The starting design is a nanobody that sits against a set of strands and loops on a filamin-C-like protein from bony vertebrates. All the structures and binding effects here come from computation, not experiment.

Target: GNMSVTVCHGGDPIPKSPFNISVAPPLDINKVKVQGLNNKVDVGKDEEFSISTREAGGQGKLEVKITSPSRRPIPCKLESGSANELHSVKYIPPEEGQYRVDIVYDGNPVPGSPFSVEGVMPPDPSKVRD

Starting nanobody: QVQLQESGGGLVQAGGSLRLSCAASGNTSILNIMGWYRQAPGKEREFVAAILRRGITDYADSVKGRFTISRDNAKNTVYLQMNSLKPEDTAVYYCASTSYDYWGQGTQVTVSS

The two are predicted to dock like this:
Amino acid sequence: GNMSVTVCHGGDPIPKSPFNISVAPPLDINKVKVQGLNNKVDVGKDEEFSISTREAGGQGKLEVKITSPSRRPIPCKLESGSANELHSVKYIPPEEGQYRVDIVYDGNPVPGSPFSVEGVMPPDPSKVRD
Amino acid sequence: QVQLQESGGGLVQAGGSLRLSCAASGNTSILNIMGWYRQAPGKEREFVAAILRRGITDYADSVKGRFTISRDNAKNTVYLQMNSLKPEDTAVYYCASTSYDYWGQGTQVTVSS
């Protein structure tokens, strides 16, 4: 595996038979839906959101890039179902500030992309409650 | 190895409700994305709802607002609450973990008009 990957990328294209040229359904980018992407997240905490590509057609190339407040890409982990219809994205925000989440499907930004997410330091319950 | 077992199907009048359960057994610690799919006679299997271990949900447009997926991670069980049922919801419902291509055997839901 390549350690230097800073772009979360996955979603195999629609499977192809070795004896047929697979014809992908027409792309409908508006069928790509992002769910659970919170606009405020705790620094250091595992975060997860999902991307549905059901009925979106196309070749099925999904790319996710999360850019930190210091303008560096951060690693994320993409898990896809066997039918490549629902995808889980996990990341850990490393610093406070505004993150940019770019989600691209078959070279097209998905609806709402780029997303903005604020990383905040979580409160200490023993100190904050008083 | 993982086994998925659905229950809760049956015959119900239009407008009624049913709750399906999917009990997972075996090496369940690997299961993140769990879902429900359905297949009506003469139709392709279609997505109904999915839930991630952390509770993020996704629904087909045709069931949104009527169906609710939930899970109990301690019991390794996923539920589908189906309200305001319509004859169009008649199908065999399958529980699945599609990340690993595990499928249950299905439970029949029949909605009479």

Residues are numbered sequentially along each chain, not by an antibody scheme. The binder's CDR2 lies across the target's strands, from Gln35 to Ser88, while its CDR3 reaches Glu79 and Ser82. Each variant is compared with the parent, the best design so far, which stays in place unless a variant beats it.

Does Asn32His/Tyr59Lys/Asp101Met improve binding, or is it a liability?

Prediction: it's a liability. In CDR1, Asn32 hydrogen-bonds to target Glu48 and Glu79. Tyr59 in CDR2 bonds through its backbone to target Arg54, and Asp101 in CDR3 grazes target Ser82. The variant has no reliable placement. Histidine may fit the asparagine's partners poorly, but any of the replacements could be responsible.

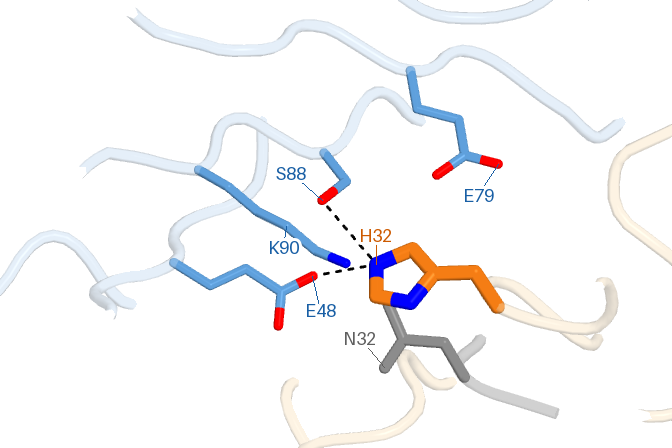
Asn32His near target Glu48, Glu79, Ser88 and Lys90, with the old side chain gray, the new one orange and target residues blue. The close-ups each come from a single predicted structure, whose polar contacts are dashed; the text counts only contacts that most of the models share.

For Leu52Val/Asp58Glu/Tyr59Phe, in which direction does binding move?

Prediction: downward; binding deteriorates. All three lie in CDR2. Leu52 rests on target Glu48, Ser50, Leu86 and Ser88, while Asp58 hydrogen-bonds to target Gln35 and Ser52 and pairs with target Arg54. Shortening one side chain while lengthening the other may spoil the fit, though the variant's position is too uncertain to tell.

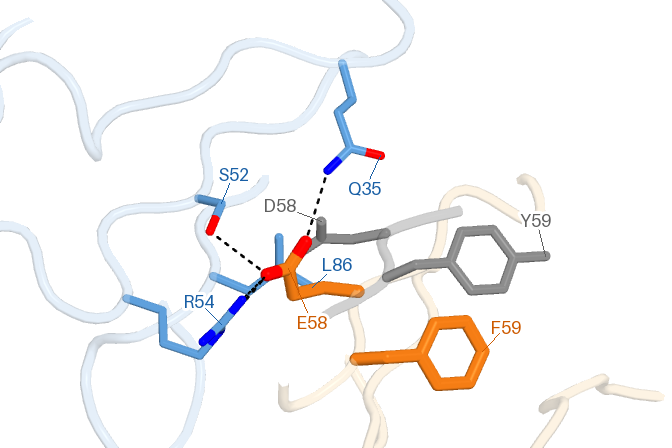
Asp58Glu and Tyr59Phe beside target Gln35, Ser52, Arg54 and Leu86.

Does Leu52Arg/Tyr59Leu/Ser99Lys compromise recognition of the target?

Prediction: yes, severely. Long cations replace the packed Leu52 and CDR3's Ser99, which hydrogen-bonds to target Glu79. With target glutamates nearby, that looks appealing, yet no convincing complex forms. Arginine may be too large for its site, although its effect is not isolated.

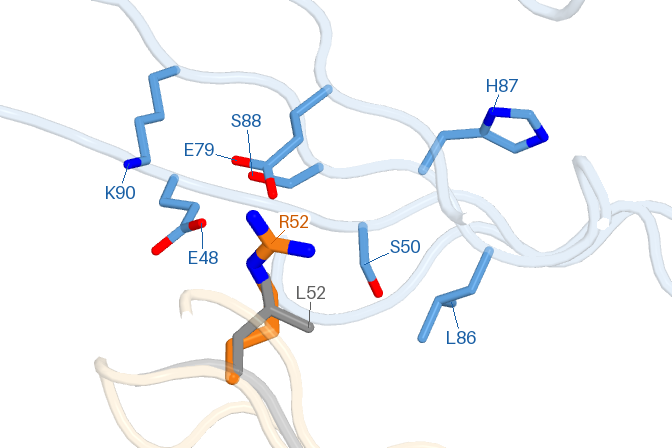
Leu52Arg, laid onto the parent's pose, among target Glu48, Ser50, Leu86, Ser88 and Lys90.

What's the effect of Ser29Glu/Ser99Glu on binding?

Prediction: positive. Position 29 in CDR1 has no lasting target contact before or after. Position 99 gives up its hydrogen bond to target Glu79 and puts a like charge beside it, so the contacts do not explain the gain. Both replacements are carried forward.

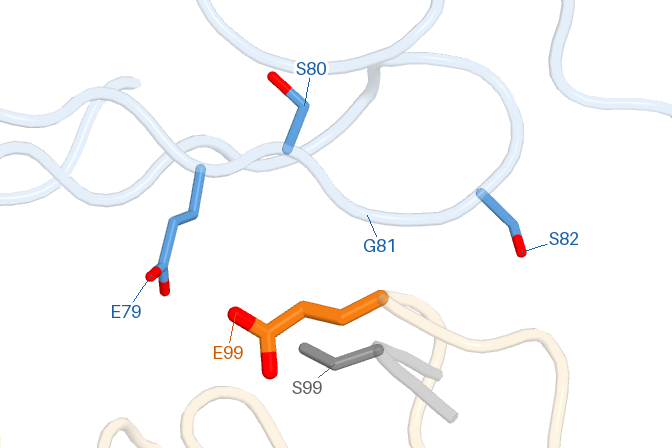
Ser99Glu beside target Glu79, Ser80, Gly81 and Ser82.

What is the binding consequence of Asp58Glu alone?

Prediction: greatly reduced binding. In this parent, Asp58 lies against target Gln35 and forms a salt bridge with target Arg54. Glutamate keeps the charge but extends it by one carbon, and the complex becomes uncertain. With these neighbours, the longer reach apparently does not fit.

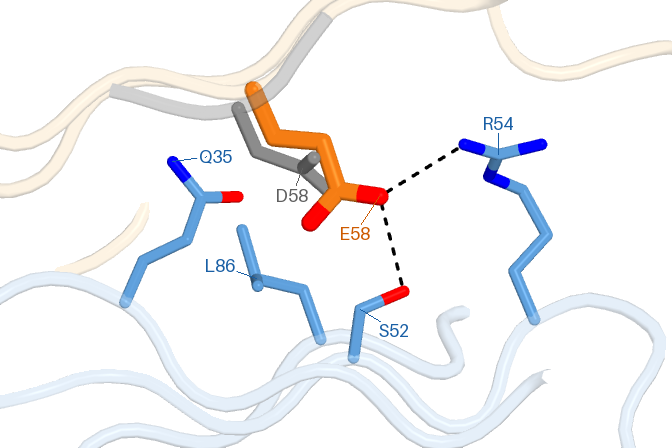
Asp58Glu with target Gln35, Ser52, Arg54 and Leu86.

Does Asp101Gly help binding, or is it a liability?

Prediction: neither; it's about neutral. Aspartate and glycine both just brush target Ser82, although binder Thr98 stops packing against that serine. The side chain at 101 seems to contribute little in this arrangement, and the parent keeps its aspartate.

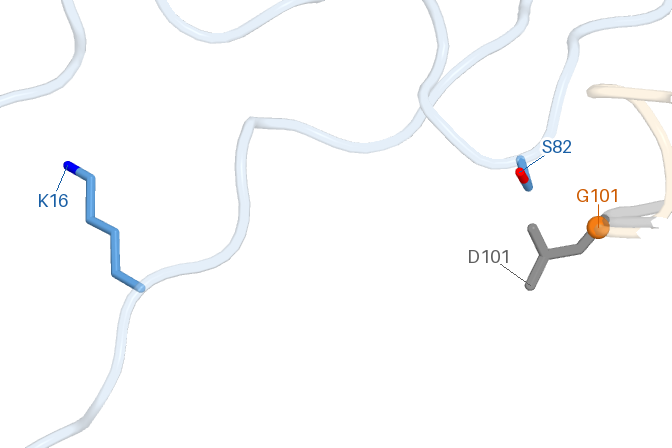
Asp101Gly with target Lys16 and Ser82.

Which way does binding go with Ala50Leu/Asp58His?

Prediction: steeply downward. Ala50 in CDR2 only skims target Leu86, so leucine might have filled a gap or crowded it. Histidine at 58 removes the negative charge facing target Arg54. Losing that salt bridge is a plausible cause, but there is no dependable structure to inspect.

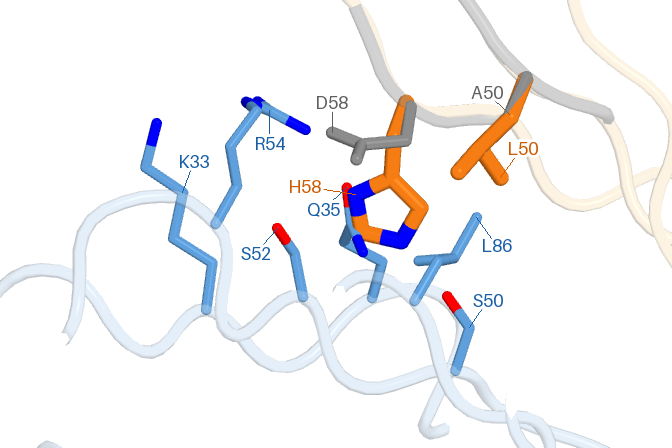
Asp58His and Ala50Leu, laid onto the parent's pose, near target Gln35, Ser50, Arg54 and Leu86.

Is recognition compromised by Arg54Lys/Ile56Gln?

Prediction: yes, badly. The binder's Arg54, in CDR2, bonds to the backbone of target Asp46 and pairs with target Glu47. Ile56 covers target Gln35, Gly36, Glu48 and Phe49. The variant shortens the cation and makes a hydrophobic contact polar, and it finds no settled position. Together, these changes may loosen the loop's hold in this parent.

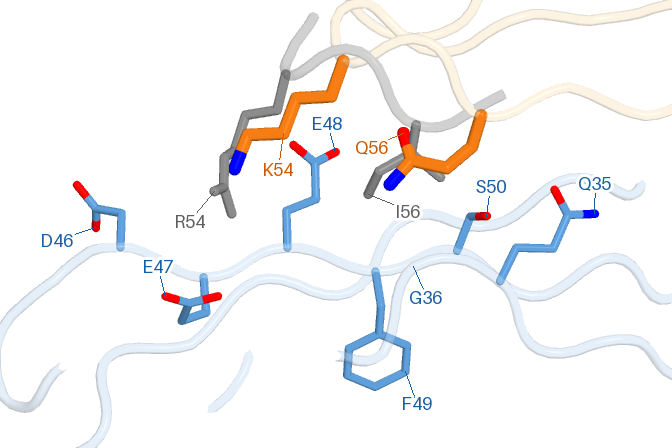
Ile56Gln and Arg54Lys near target Gln35, Gly36, Asp46, Glu47, Glu48 and Phe49.

How would you describe the effect of Arg54Lys/Asp58Glu on binding?

Prediction: strongly negative. Both charges are preserved, but the side chains reaching target Glu47 and target Arg54 change shape, and the docking becomes unreliable. Asp58Glu alone already costs this parent heavily, so we learn little about the lysine.

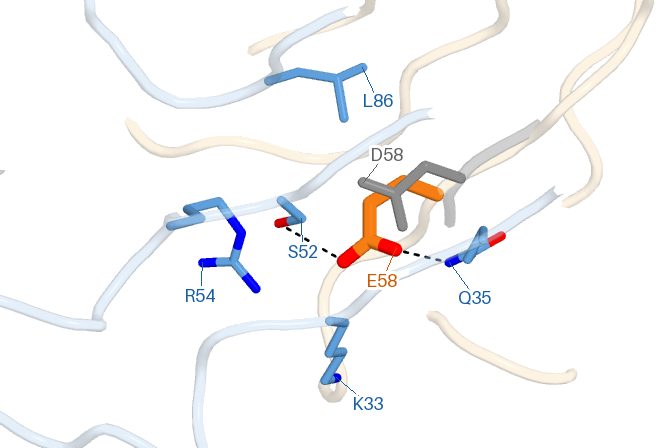
Asp58Glu near target Lys33, Gln35, Ser52, Arg54 and Leu86.

What does Tyr59Trp/Thr98Tyr mean for binding?

Prediction: reduced binding. Trp59 makes a backbone hydrogen bond to target Arg54, which Tyr59 hardly touches in this parent. In CDR3, Tyr98 reaches target Leu86 and keeps the backbone-to-backbone bond with target Ser82, but loses threonine's other bond and its packing there. Binder Asn32 also lets go of target Ser88. These polar losses may outweigh the added aromatic surface.

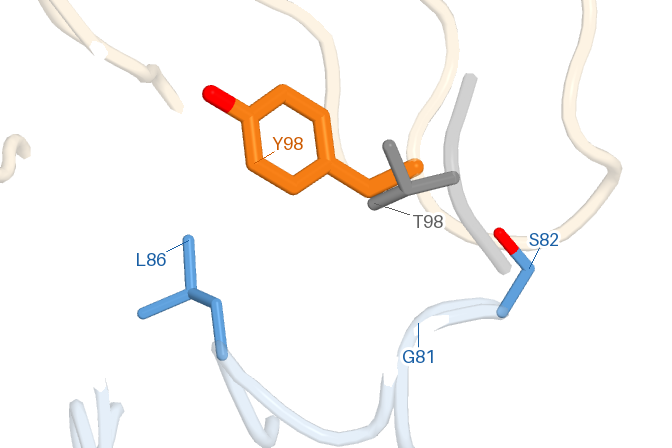
Thr98Tyr with target Gly81, Ser82 and Leu86.

Is Ile33Asn/Arg54Lys/Glu99Ala an improvement or a liability?

Prediction: a serious liability. Ile33 in CDR1 lightly touches target Leu86 and Ser88, and binder Arg54 pairs with target Glu47. Alanine at 99 removes the like charge beside target Glu79, yet no credible pose results. Whatever relief that brings does not rescue the combination, and the blame cannot be divided.

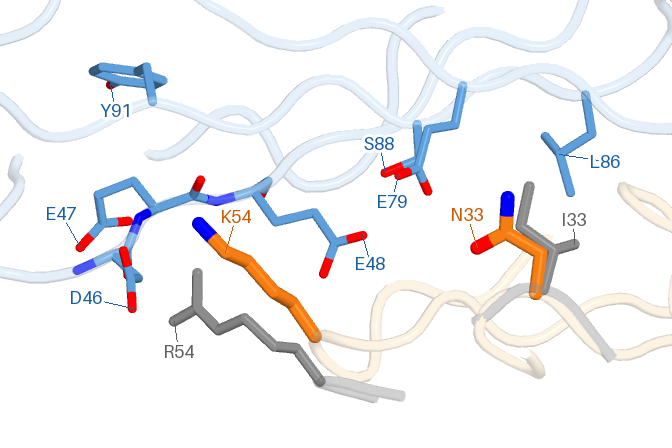
Arg54Lys and Ile33Asn, laid onto the parent's pose, near target Asp46, Glu47, Glu48, Leu86 and Ser88.

In which direction does Asn32Arg/Asp58Gly move binding?

Prediction: sharply downward. Asn32 now hydrogen-bonds to target Glu48 and Ser88, a compact arrangement that arginine may overshoot. Glycine at 58 leaves nothing to pair with target Arg54. Either change could explain why the nanobody no longer docks convincingly.

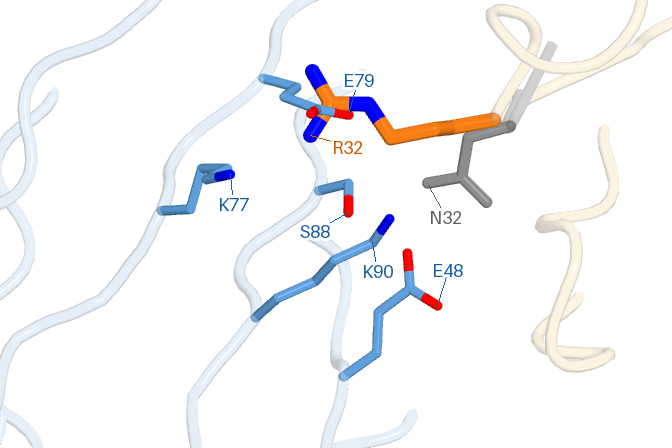
Asn32Arg, laid onto the parent's pose, near target Glu48, Glu79, Ser88 and Lys90.

Does Leu52Asn/Ile56Gln/Asp58Glu compromise recognition?

Prediction: no, recognition improves greatly. The pose shifts. Where Leu52 packed on target Glu48 and Ser50, Asn52 hydrogen-bonds to Ser50. Gln56 gives up some of isoleucine's packing but stays against target Gln35 and bonds to the backbone of target Gly36. Glu58 keeps the salt bridge with target Arg54 and adds a hydrogen bond to target Ser52.

CDR1 resettles too: Ile30 bonds through its backbone to target Lys90, and Ile33 packs on target Ser50. Some contacts go, including those of binder Arg54 with target Asp46 and binder Asp61 with target Lys33.

Gln56 and Glu58 have both appeared in losing variants, so they probably suit this largely polar surface only in the shifted arrangement. Asn52 may permit the shift, but no variant tests it alone. All three are carried forward.

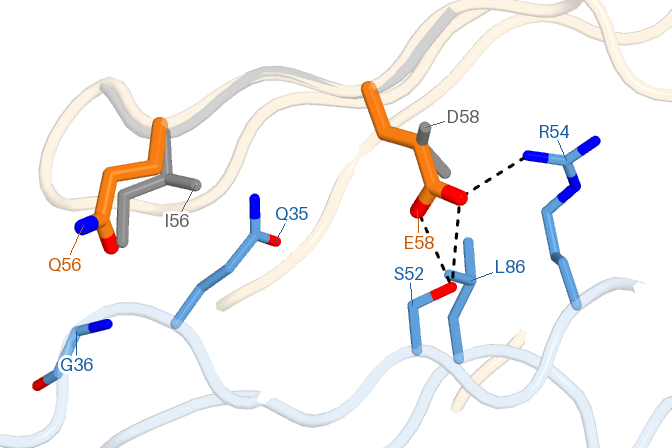
Ile56Gln and Asp58Glu, with the old binder laid onto the new pose, beside target Gln35, Gly36, Ser52 and Arg54.

What effect does Thr98Phe/Glu99Tyr/Asp101Tyr have on binding?

Prediction: a very negative one. In the new parent, Thr98 only skirts the target loop around Ser82. Glu99, however, packs on target Glu79 and bonds to target Gly81 and Ser88, while Asp101 bonds to both the backbone and side chain of target Ser82. Three aromatic rings leave the pose unresolved, perhaps by crowding this loop and displacing polar bonds.

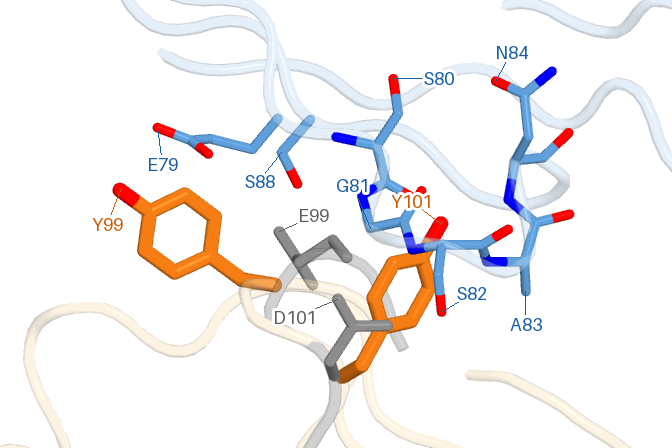
Asp101Tyr and Glu99Tyr, laid onto the parent's pose, along target Glu79 to Asn84 and Ser88.

What is the consequence of Ile33Tyr/Arg53His for binding?

Prediction: much reduced binding. Ile33 now nestles against target Ser50, Leu86 and His87, and Arg53 in CDR2 forms a salt bridge with target Glu48. Tyrosine may be too bulky, and histidine is shorter than arginine and mostly uncharged. No trustworthy structure emerges to separate these possibilities.

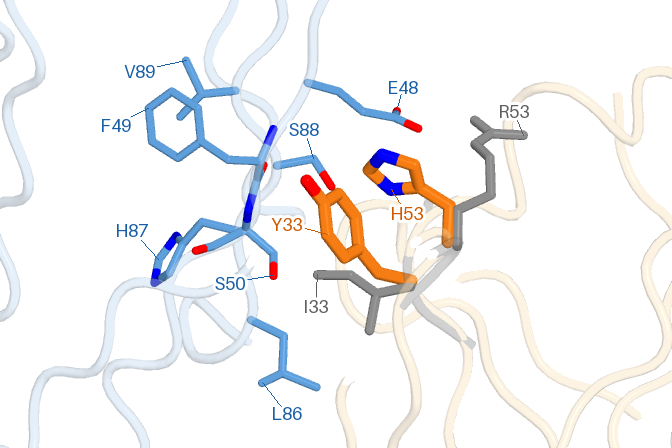
Ile33Tyr and Arg53His, laid onto the parent's pose, near target Glu48, Ser50, Leu86, His87 and Ser88.

Does Asn52Ser/Tyr100Val improve binding or hinder it?

Prediction: it hinders binding severely. Asn52 bonds to target Ser50, while Tyr100 in CDR3 lies against target Glu79 and bonds to target Lys90. Serine has less reach than asparagine, and valine lacks both ring and hydroxyl. The variant's placement is doubtful, possibly because both contacts are weakened.

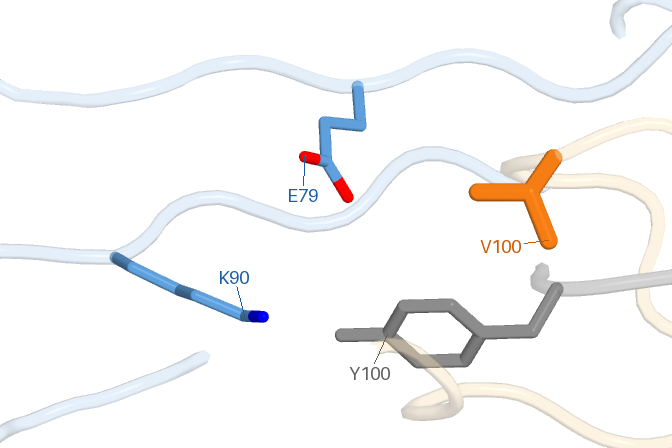
Tyr100Val with target Glu79 and Lys90.

For Glu58Tyr, which way does binding change?

Prediction: far downward. Tyrosine replaces the carboxylate that engages target Ser52 and Arg54 with a bulky, neutral ring, and the complex loses definition. This single replacement agrees with the histidine and glycine variants: position 58 appears to need an acid, with its best length depending on the surrounding loop.

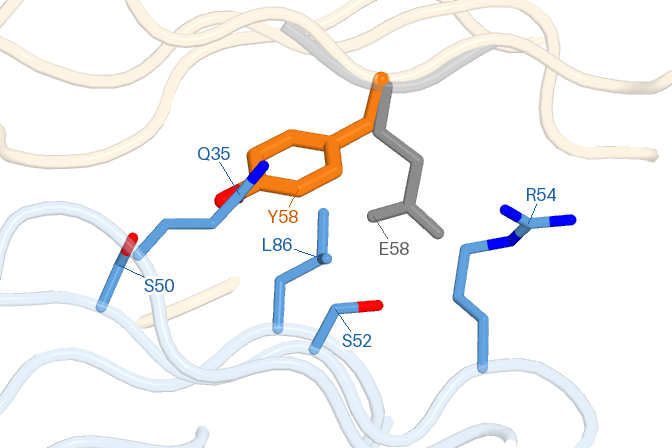
Glu58Tyr, laid onto the parent's pose, near target Gln35, Ser50, Ser52, Arg54 and Leu86.

Does Arg54Lys alone compromise recognition?

Prediction: no, recognition improves. Since the shift, the binder's Arg54 has been hydrogen-bonding to target Asn38. Lysine instead packs on target Gly36, bonds to the backbones of Gly36 and Glu48, and restores the salt bridge with target Glu47. Its compact amino group seems to fit this site better in the shifted pose. The earlier losing variants with this lysine had a different parent and additional replacements. This time it is kept.

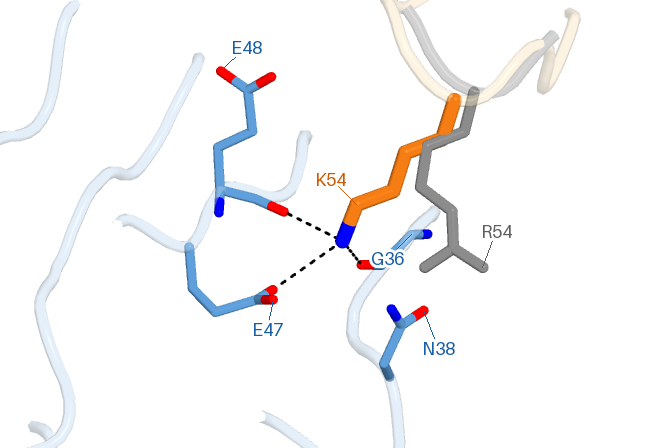
Arg54Lys with target Gly36, Asn38, Glu47 and Glu48.

The best design overall is therefore Ser29Glu/Leu52Asn/Arg54Lys/Ile56Gln/Asp58Glu/Ser99Glu. It has a confidently modelled interface and is predicted to bind far better than the starting nanobody.

Final nanobody: QVQLQESGGGLVQAGGSLRLSCAASGNTEILNIMGWYRQAPGKEREFVAAINRKGQTEYADSVKGRFTISRDNAKNTVYLQMNSLKPEDTAVYYCASTEYDYWGQGTQVTVSS

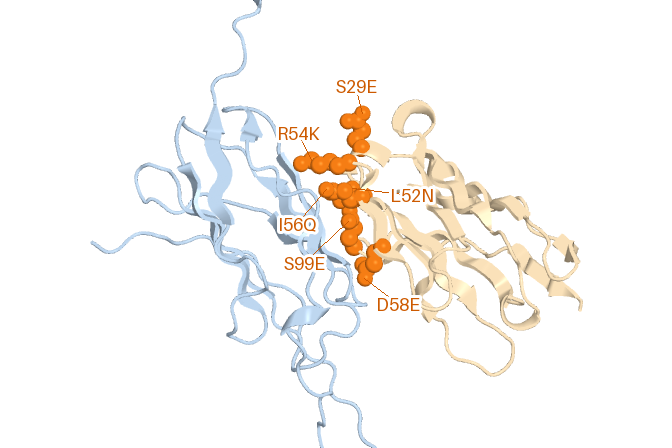
The final complex, with the target pale blue, the binder pale orange and side chains that differ from the start as orange spheres.

So what does this target want from a binder? The predictions favor a polar CDR2 with well-placed charges: an acid at 58 for target Arg54 and Ser52, lysine at 54 for target Glu47 and the nearby backbone, and arginine at 53 for target Glu48. Amides at 52 and 56 bond to target Ser50 and Gly36. They are favored as a set with Glu58, and Lys54 is favored once that set is in place.

Around this core, the modelled interface uses a small polar Asn32 at target Glu48 and Ser88, and an aliphatic Ile33 against target Ser50, Leu86 and His87. In CDR3, Glu99 and Tyr100 lie against target Glu79, while Asp101 bonds to target Ser82. The case for these rests mostly on contacts and combined replacements, so it is less certain.

The predictions disfavor removing the acid at 58, loading CDR3 with extra aromatic rings and, more tentatively, putting large side chains at 32, 33 or 52. They also warn against judging a replacement apart from its neighbours, since even aspartate to glutamate can belong to a large predicted loss in one setting and a large predicted gain in another.